Student: Which part of the target's surface does the binder cover? The target is an EfeO-type cupredoxin-like domain-containing protein from Actinomycetota: MITRHRWAIAFALPASILTLGACTGSASGGEVTVPVSSTDDGCVVAQTSAPAGNVVFAVTNDGSQETEFYLYKDDGTTIVAEVEHVGPGLTRELAASLEPGTYMTSCDPGMDGDDIRAEFVATDAG

The starting design is a 65-residue minibinder: PPPDLSPQERRAYRRLLRILERKLGYTEEQVAEVVAPILAIPDREERLEQLYEYYKRYYYEYYYQ

Here is the predicted structure of the unmutated complex.
């Protein structure tokens, strides 16, 4: 179990800090992976945008309740993609092929409809 | 005719239909028996709550029975 900021966990790596902006798929020219942490009262999407095309949301349930993750169009209702059955401690991936535009991410921990939403922008790929 | 559902109610309703039909294999008649009493609830807030409660109940039946 790593809790990040105390740690000083042993990282005496000179490379200090890895800057942890760590979204790293460092692979260019392809698929972008966006980490998502669903908690019992939150939905942390690591990026608010990515280039249009293939995007993978890697949804980790860091809460104590079952959760689901949805990607909606900007109307907030039309489902573009979804992943369900994400139990505590699990990560499930949601792959989507996105056209340029504005979307809405949503975590629904406890599946009660009191979901947490944020804007996500697929930018023009040119 | 079905009541006029809000966007939030339509999302809950579609989730309930999906679990009943695609996961549990209910026929249209069996689905109607589950949802009709809920759709007849006049108070919108109570109706929405019941749609999600039934979704969660059937979800747990399917995944954790």
């Amino acid at each position: 179990m790593i809790t990040r900021h105390r740690w000083a966990i042993a990282f005496a790596l000179p490379a200090s800090i890895l800057t942890l902006g760590a979204c790293t798929g460092s692979a260019s020219g392809g698929e972008v992976t966006v980490p998502v942490s669903s908690t019992d009262d939150g939905c942390v999407v690591a990026q608010t945008s990515a280039p249009a095309g293939n995007v993978v949301f890697a949804v980790t349930n860091d809460g104590s309740q079952e959760t689901e993750f949805y990607l909606y169009k900007d109307d907030g209702t039309t489902i573009v993609a979804e992943v369900e059955h994400v139990g505590p401690g699990l990560t499930r991936e949601l792959a989507a092929s996105l056209e340029p535009g504005t979307y809405m991410t949503s975590c629904d921990p406890g599946m009660d409809g009191d979901d947490i939403r944020a804007e996500f922008v697929a930018t023009d790929a040119g | 005719p079905p009541p006029d559902l809000s966007p939030q109610e339509r999302r809950a309703y579609r989730r309930l239909l999906r679990i009943l039909e695609r996961k549990l294999g209910y026929t249209e008649e069996q689905v109607a028996e589950v949802v009709a009493p809920i759709l007849a609830i006049p108070d919108r807030e109570e109706r929405l709550e019941q749609l999600y409660e039934y979704y969660k109940r059937y979800y747990y039946e399917y995944y954790y029975q």

Tutor: The site spans several beta strands and the loops beside them. All the structures and outcomes we discuss are computed, and none is measured.

Student: What happens with P7→F and R15→E in the binder's first helix, plus Y64→R in its third?

Tutor: The starting design has no reliable pose, so the old residues have no contacts to assign. Predicted binding is weaker. The new design has no reliable pose either, which leaves the cause unknown, and the start remains our working design.

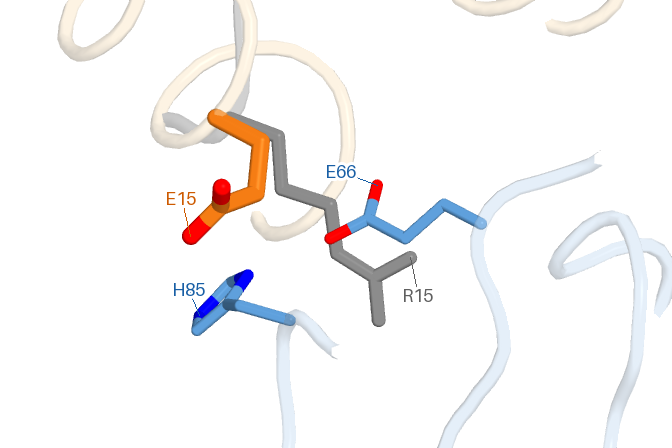
R15→E near target E66 and H85, with the old side chain gray, the new one orange and target residues blue. Only one of the repeated predictions is pictured each time, with dashes for its possible hydrogen bonds; the text counts only contacts that most of the models share.

Student: What about Y55→K, in the third helix?

Tutor: The tyrosine's partners are likewise unknown. Predicted binding becomes much stronger, making this the working design. A pose emerges in which K55 forms a salt bridge with target E68, so pairing opposite charges probably helps settle the helix on this acidic surface.

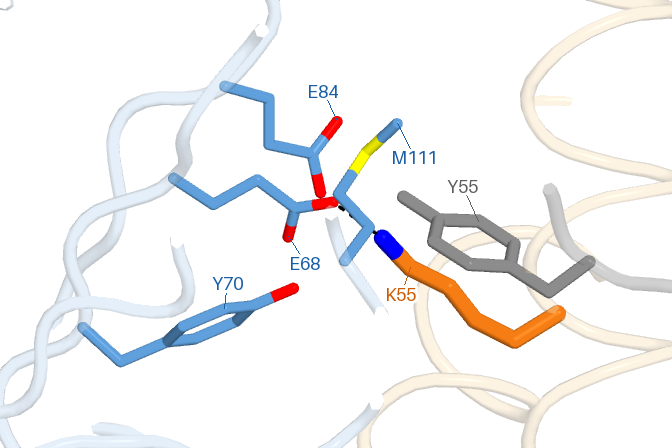
Y55→K with target E68, Y70, E84 and M111.

Student: Next, Q8→D, R11→Y and I19→F together?

Tutor: Binder Q8 grazes target G113, and I19 grazes target E84. R11 lies against the target's Y72, G76, T77, M104 and R117, and hydrogen-bonds to the G76 backbone. The design is predicted to bind much more weakly. Y11 keeps only target Y72 and R117 as partners, D8 has no lasting contact, and F19 still just brushes E84. The shrunken contact at position 11 is a suspect, but the swaps cannot be separated here.

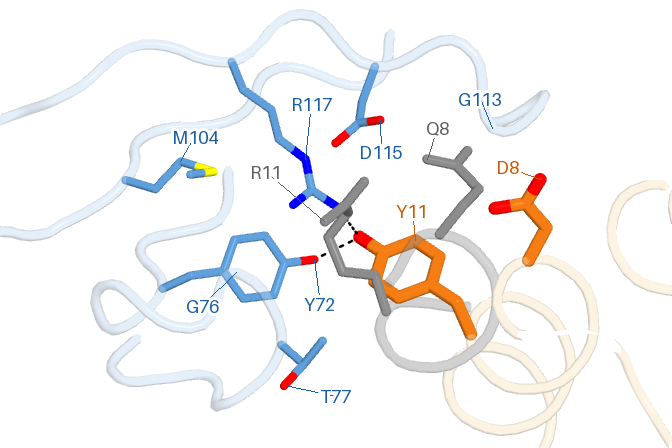
R11→Y and Q8→D with target Y72, G76, T77, G113 and R117.

Student: And Y52→I?

Tutor: This third-helix tyrosine rests on target G113 and hydrogen-bonds to its backbone. Predicted binding is stronger, and the swap joins the working design. I52 gives up the hydrogen bond but packs against both D112 and G113, suggesting that a compact, branched side chain fits this target loop better.

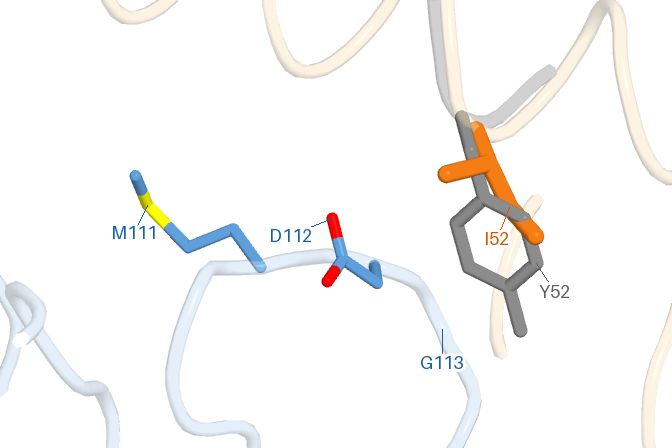
Y52→I with target M111, D112 and G113.

Student: What does R10→Q do?

Tutor: Binder R10 leans on target T77. Predicted binding hardly moves, so R10 stays. Glutamine keeps the packing and adds a hydrogen bond to T77, while binder R14 loses one to the same residue, which may even things out.

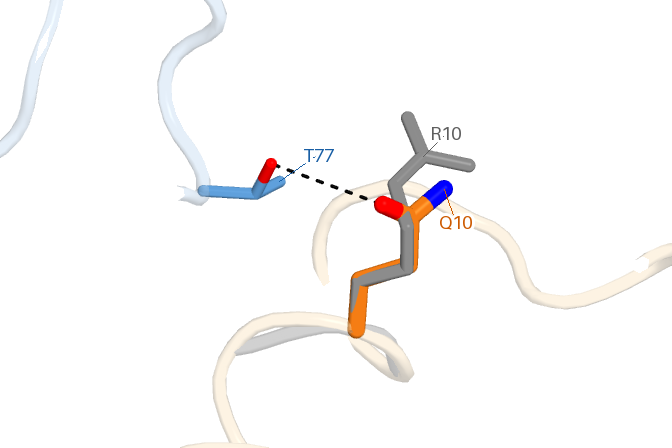
R10→Q with target T77.

Student: And Q8→E alone?

Tutor: Binder Q8 only skims target G113. There is no real change in predicted binding, and the swap is left out. E8 makes no persistent contact, so that light touch seems to matter little.

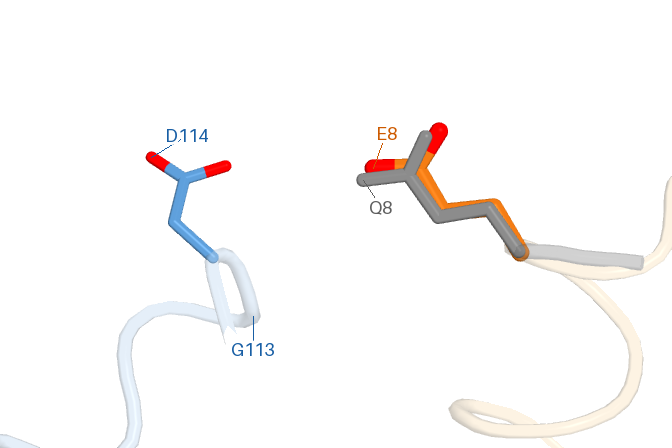
Q8→E with target G113 and D114.

Student: How about K23→N, I52→V and K56→E?

Tutor: Binder K23 grazes target E84, and I52 sits on target D112 and G113. K56 reaches the same loop, with a hydrogen bond to the G110 backbone, packing on M111 and a salt bridge to D112. Predicted binding is far weaker, with no dependable pose left. Putting a negative charge beside D112 is a plausible cause, though the other swaps may contribute.

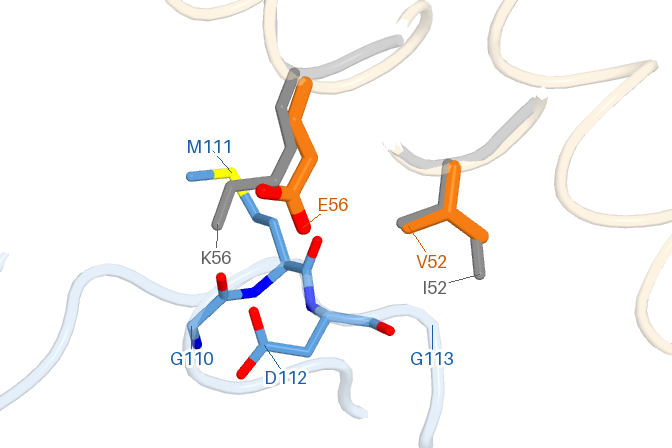
K56→E and I52→V with target G110, M111, D112 and G113.

Student: What if we make R14→A?

Tutor: This first-helix arginine packs against and hydrogen-bonds to target T77 and T78. The swap gives stronger predicted binding and is carried forward. A14 touches target I79 instead, while binder R11 gains a salt bridge to target D115 and R15 loses one. Perhaps a small side chain lets the helix sit more comfortably, but the contacts alone do not explain the gain.

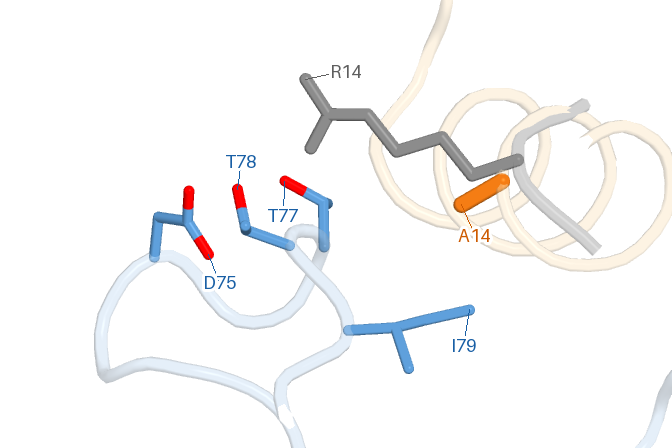
R14→A with target T77, T78 and I79.

Student: Now Q8→E, I19→F and E61→Q as a set?

Tutor: Binder Q8 at this point hydrogen-bonds to the backbone of target G113, I19 brushes target E84, and E61 has no steady partner. Predicted binding comes out stronger, and all three enter the working design. F19 packs against E84, and binder Y64 gains contact with target E66, while E8 skims G113 and Q61 stays free. Added packing or the removal of E61's charge could help, but no single swap can claim the credit.

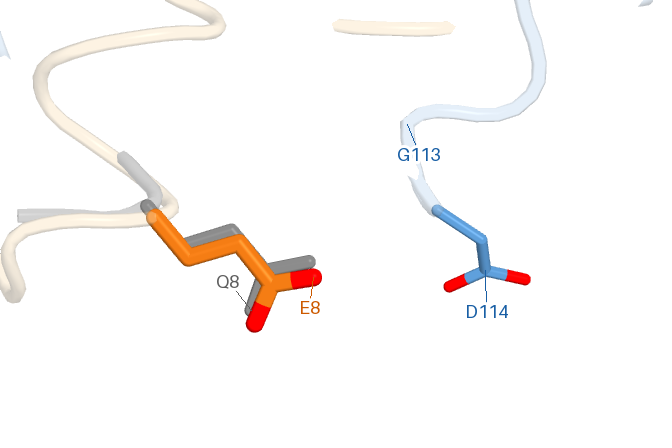
Q8→E with target G113 and D114.

Student: And R18→F, in the first helix?

Tutor: R18 lies on target I79 and E82, hydrogen-bonding to the I79 backbone and forming a salt bridge with E82. Predicted binding is about the same, so the arginine remains. F18 covers both residues without those polar bonds, which suggests that packing is much of this position's job.

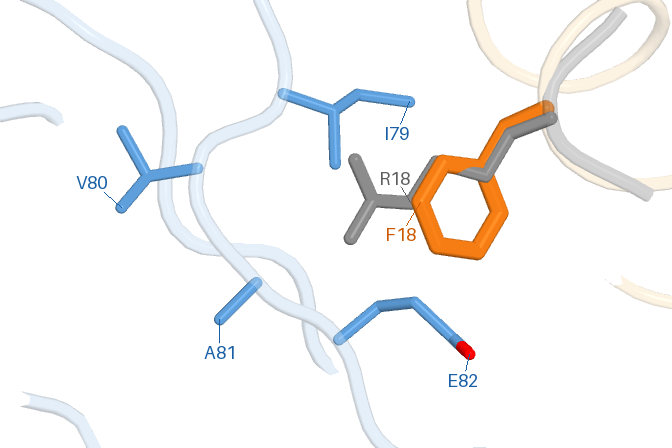
R18→F with target I79, V80, A81 and E82.

Student: What about R11→S, R15→N and Y59→M?

Tutor: Binder R11 spans the target patch around Y72. R15 packs against target Y70, hydrogen-bonds to Y72 and pairs with D108. Y59 rests on target E66, H85 and M111, with hydrogen bonds to the first two. Much weaker binding is predicted, and the pose becomes uncertain. Shortening both arginines and removing the ring probably strips away too much, though the share of each is unknown.

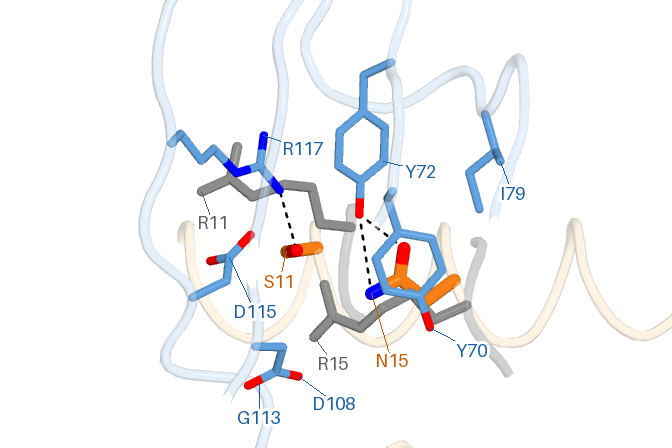
R11→S and R15→N with target Y70, Y72, D108 and R117.

Student: Suppose we go back with I52→Y?

Tutor: Binder I52 touches target D112 and G113. The reversal makes predicted binding weaker. Tyrosine packs only against G113, and new polar bonds elsewhere do not compensate. That supports the idea that isoleucine fits this loop better.

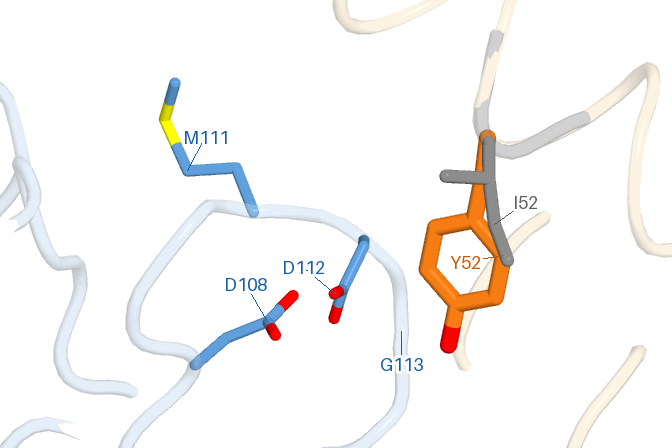
I52→Y with target D108, M111, D112 and G113.

Student: And Y60→T?

Tutor: Binder Y60 leans against target M111. Predicted binding is essentially unchanged, and we keep the tyrosine. T60 has no lasting contact, so this one appears dispensable, perhaps because binder K56 and Y59 also cover M111.

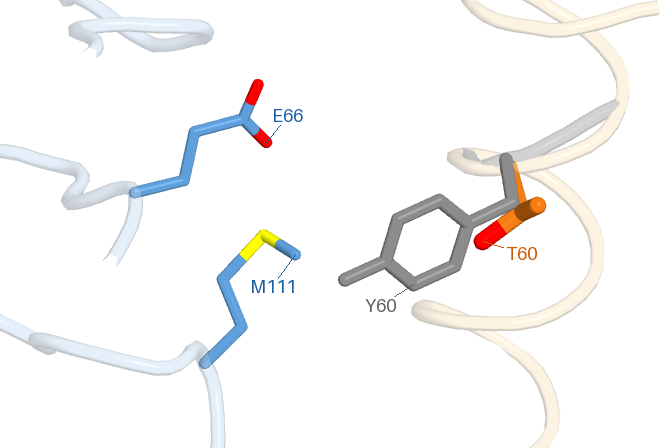
Y60→T with target E66 and M111.

Student: What does R11→Q do by itself?

Tutor: Binder R11 stretches over target Y72, G76, T77, M104 and R117, despite sharing R117's positive charge. Predicted binding turns out much weaker. Q11 hydrogen-bonds to R117 and the G76 backbone but packs only against Y72. Arginine's reach and broad contact seem to be worth more than relief from the like charge.

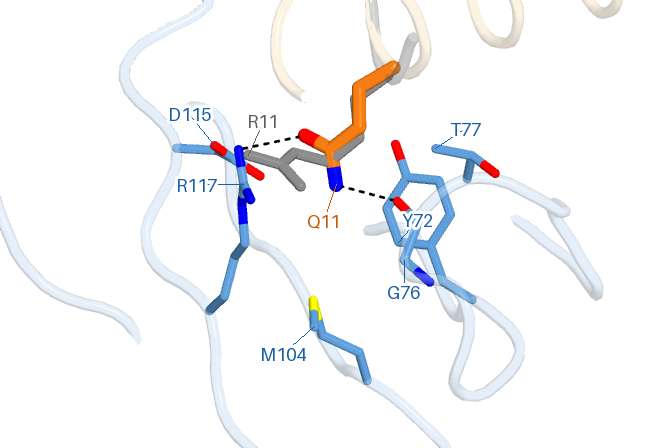
R11→Q with target Y72, G76, T77, M104 and R117.

Student: And R11→Y by itself?

Tutor: It replaces the same arginine, with its wide packing and its hydrogen bond to the target's G76 backbone. Predicted binding is weaker, though by less than with glutamine. Y11 packs against target Y72, G76 and R117 but misses T77, M104 and the backbone bond. The ring probably recovers part of arginine's coverage.

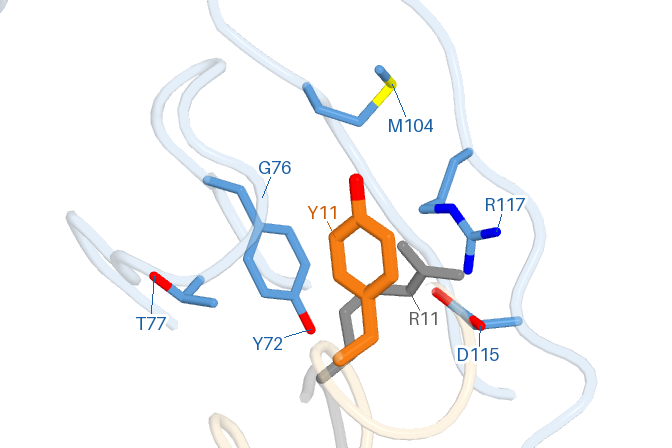
R11→Y with target Y72, G76, T77, M104 and R117.

Student: How does I52→A fare?

Tutor: Here the binder's isoleucine again starts against target D112 and G113. The result is weaker predicted binding. Alanine reaches only D112, whereas tyrosine packs only on G113, so the position seems to favor a shape that meets both.

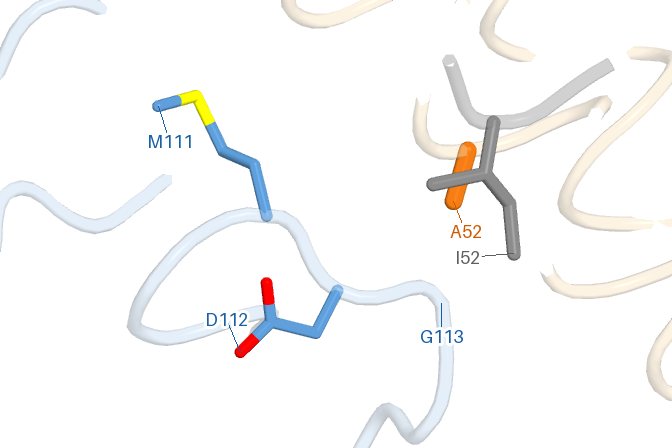
I52→A with target M111, D112 and G113.

Student: And Y59→D?

Tutor: Binder Y59 packs against target E66, H85 and M111 and hydrogen-bonds to E66 and H85. Predicted binding is far weaker. D59 holds on to H85 but loses E66 and M111, and it brings a negative charge close to target E84. Binder R15 and K23 also lose their salt bridges. Lost packing and charge repulsion probably both contribute.

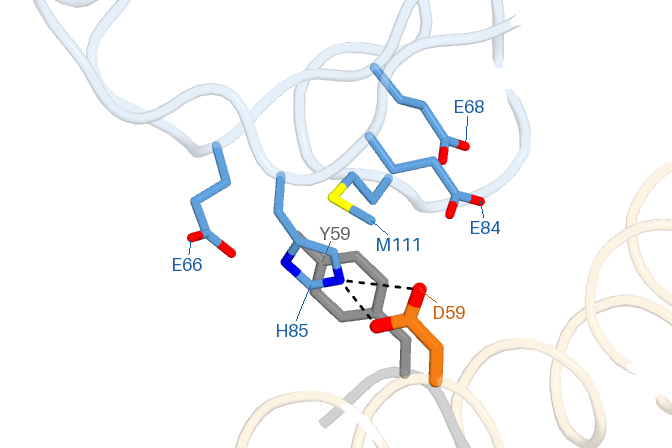
Y59→D with target E66, E68, E84, H85 and M111.

Student: Which design is best overall?

Tutor: The working design, with Q8→E, R14→A, I19→F, Y52→I, Y55→K and E61→Q. It has a confident modelled interface and much stronger predicted binding than the start. Its sequence is: PPPDLSPEERRAYARLLRFLERKLGYTEEQVAEVVAPILAIPDREERLEQLIEYKKRYYYQYYYQ

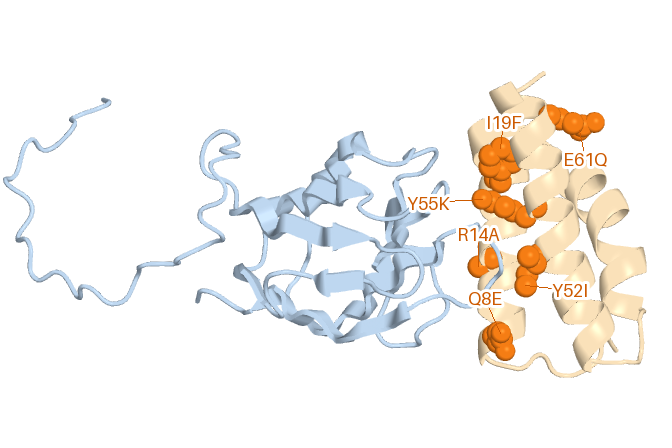
The final complex, with the target pale blue, the binder pale orange and the side chains that differ from the start as orange spheres.

Student: So what does this target want from a binder?

Tutor: The predictions favor two helices that bring positive charges and close packing to a largely acidic surface. On the binder's third helix, they favor lysine at 55 facing target E68, a medium-sized branched hydrophobe at 52 against target D112 and G113, and tyrosine at 59 across target E66, H85 and M111. On the first helix, they favor a long arginine at 11 over the target's Y72 patch and a small residue at 14 beside target I79.

Binder R15 and K56 pair with target D108 and D112 and look worth keeping, although they are only ever swapped in company, as is position 19. Binder positions 8, 10, 18 and 60 tolerate the single swaps tried. The predictions argue against glutamine or tyrosine at 11, a residue as small as alanine or as bulky as tyrosine at 52, and an acidic side chain at 59 or, less certainly, at 56.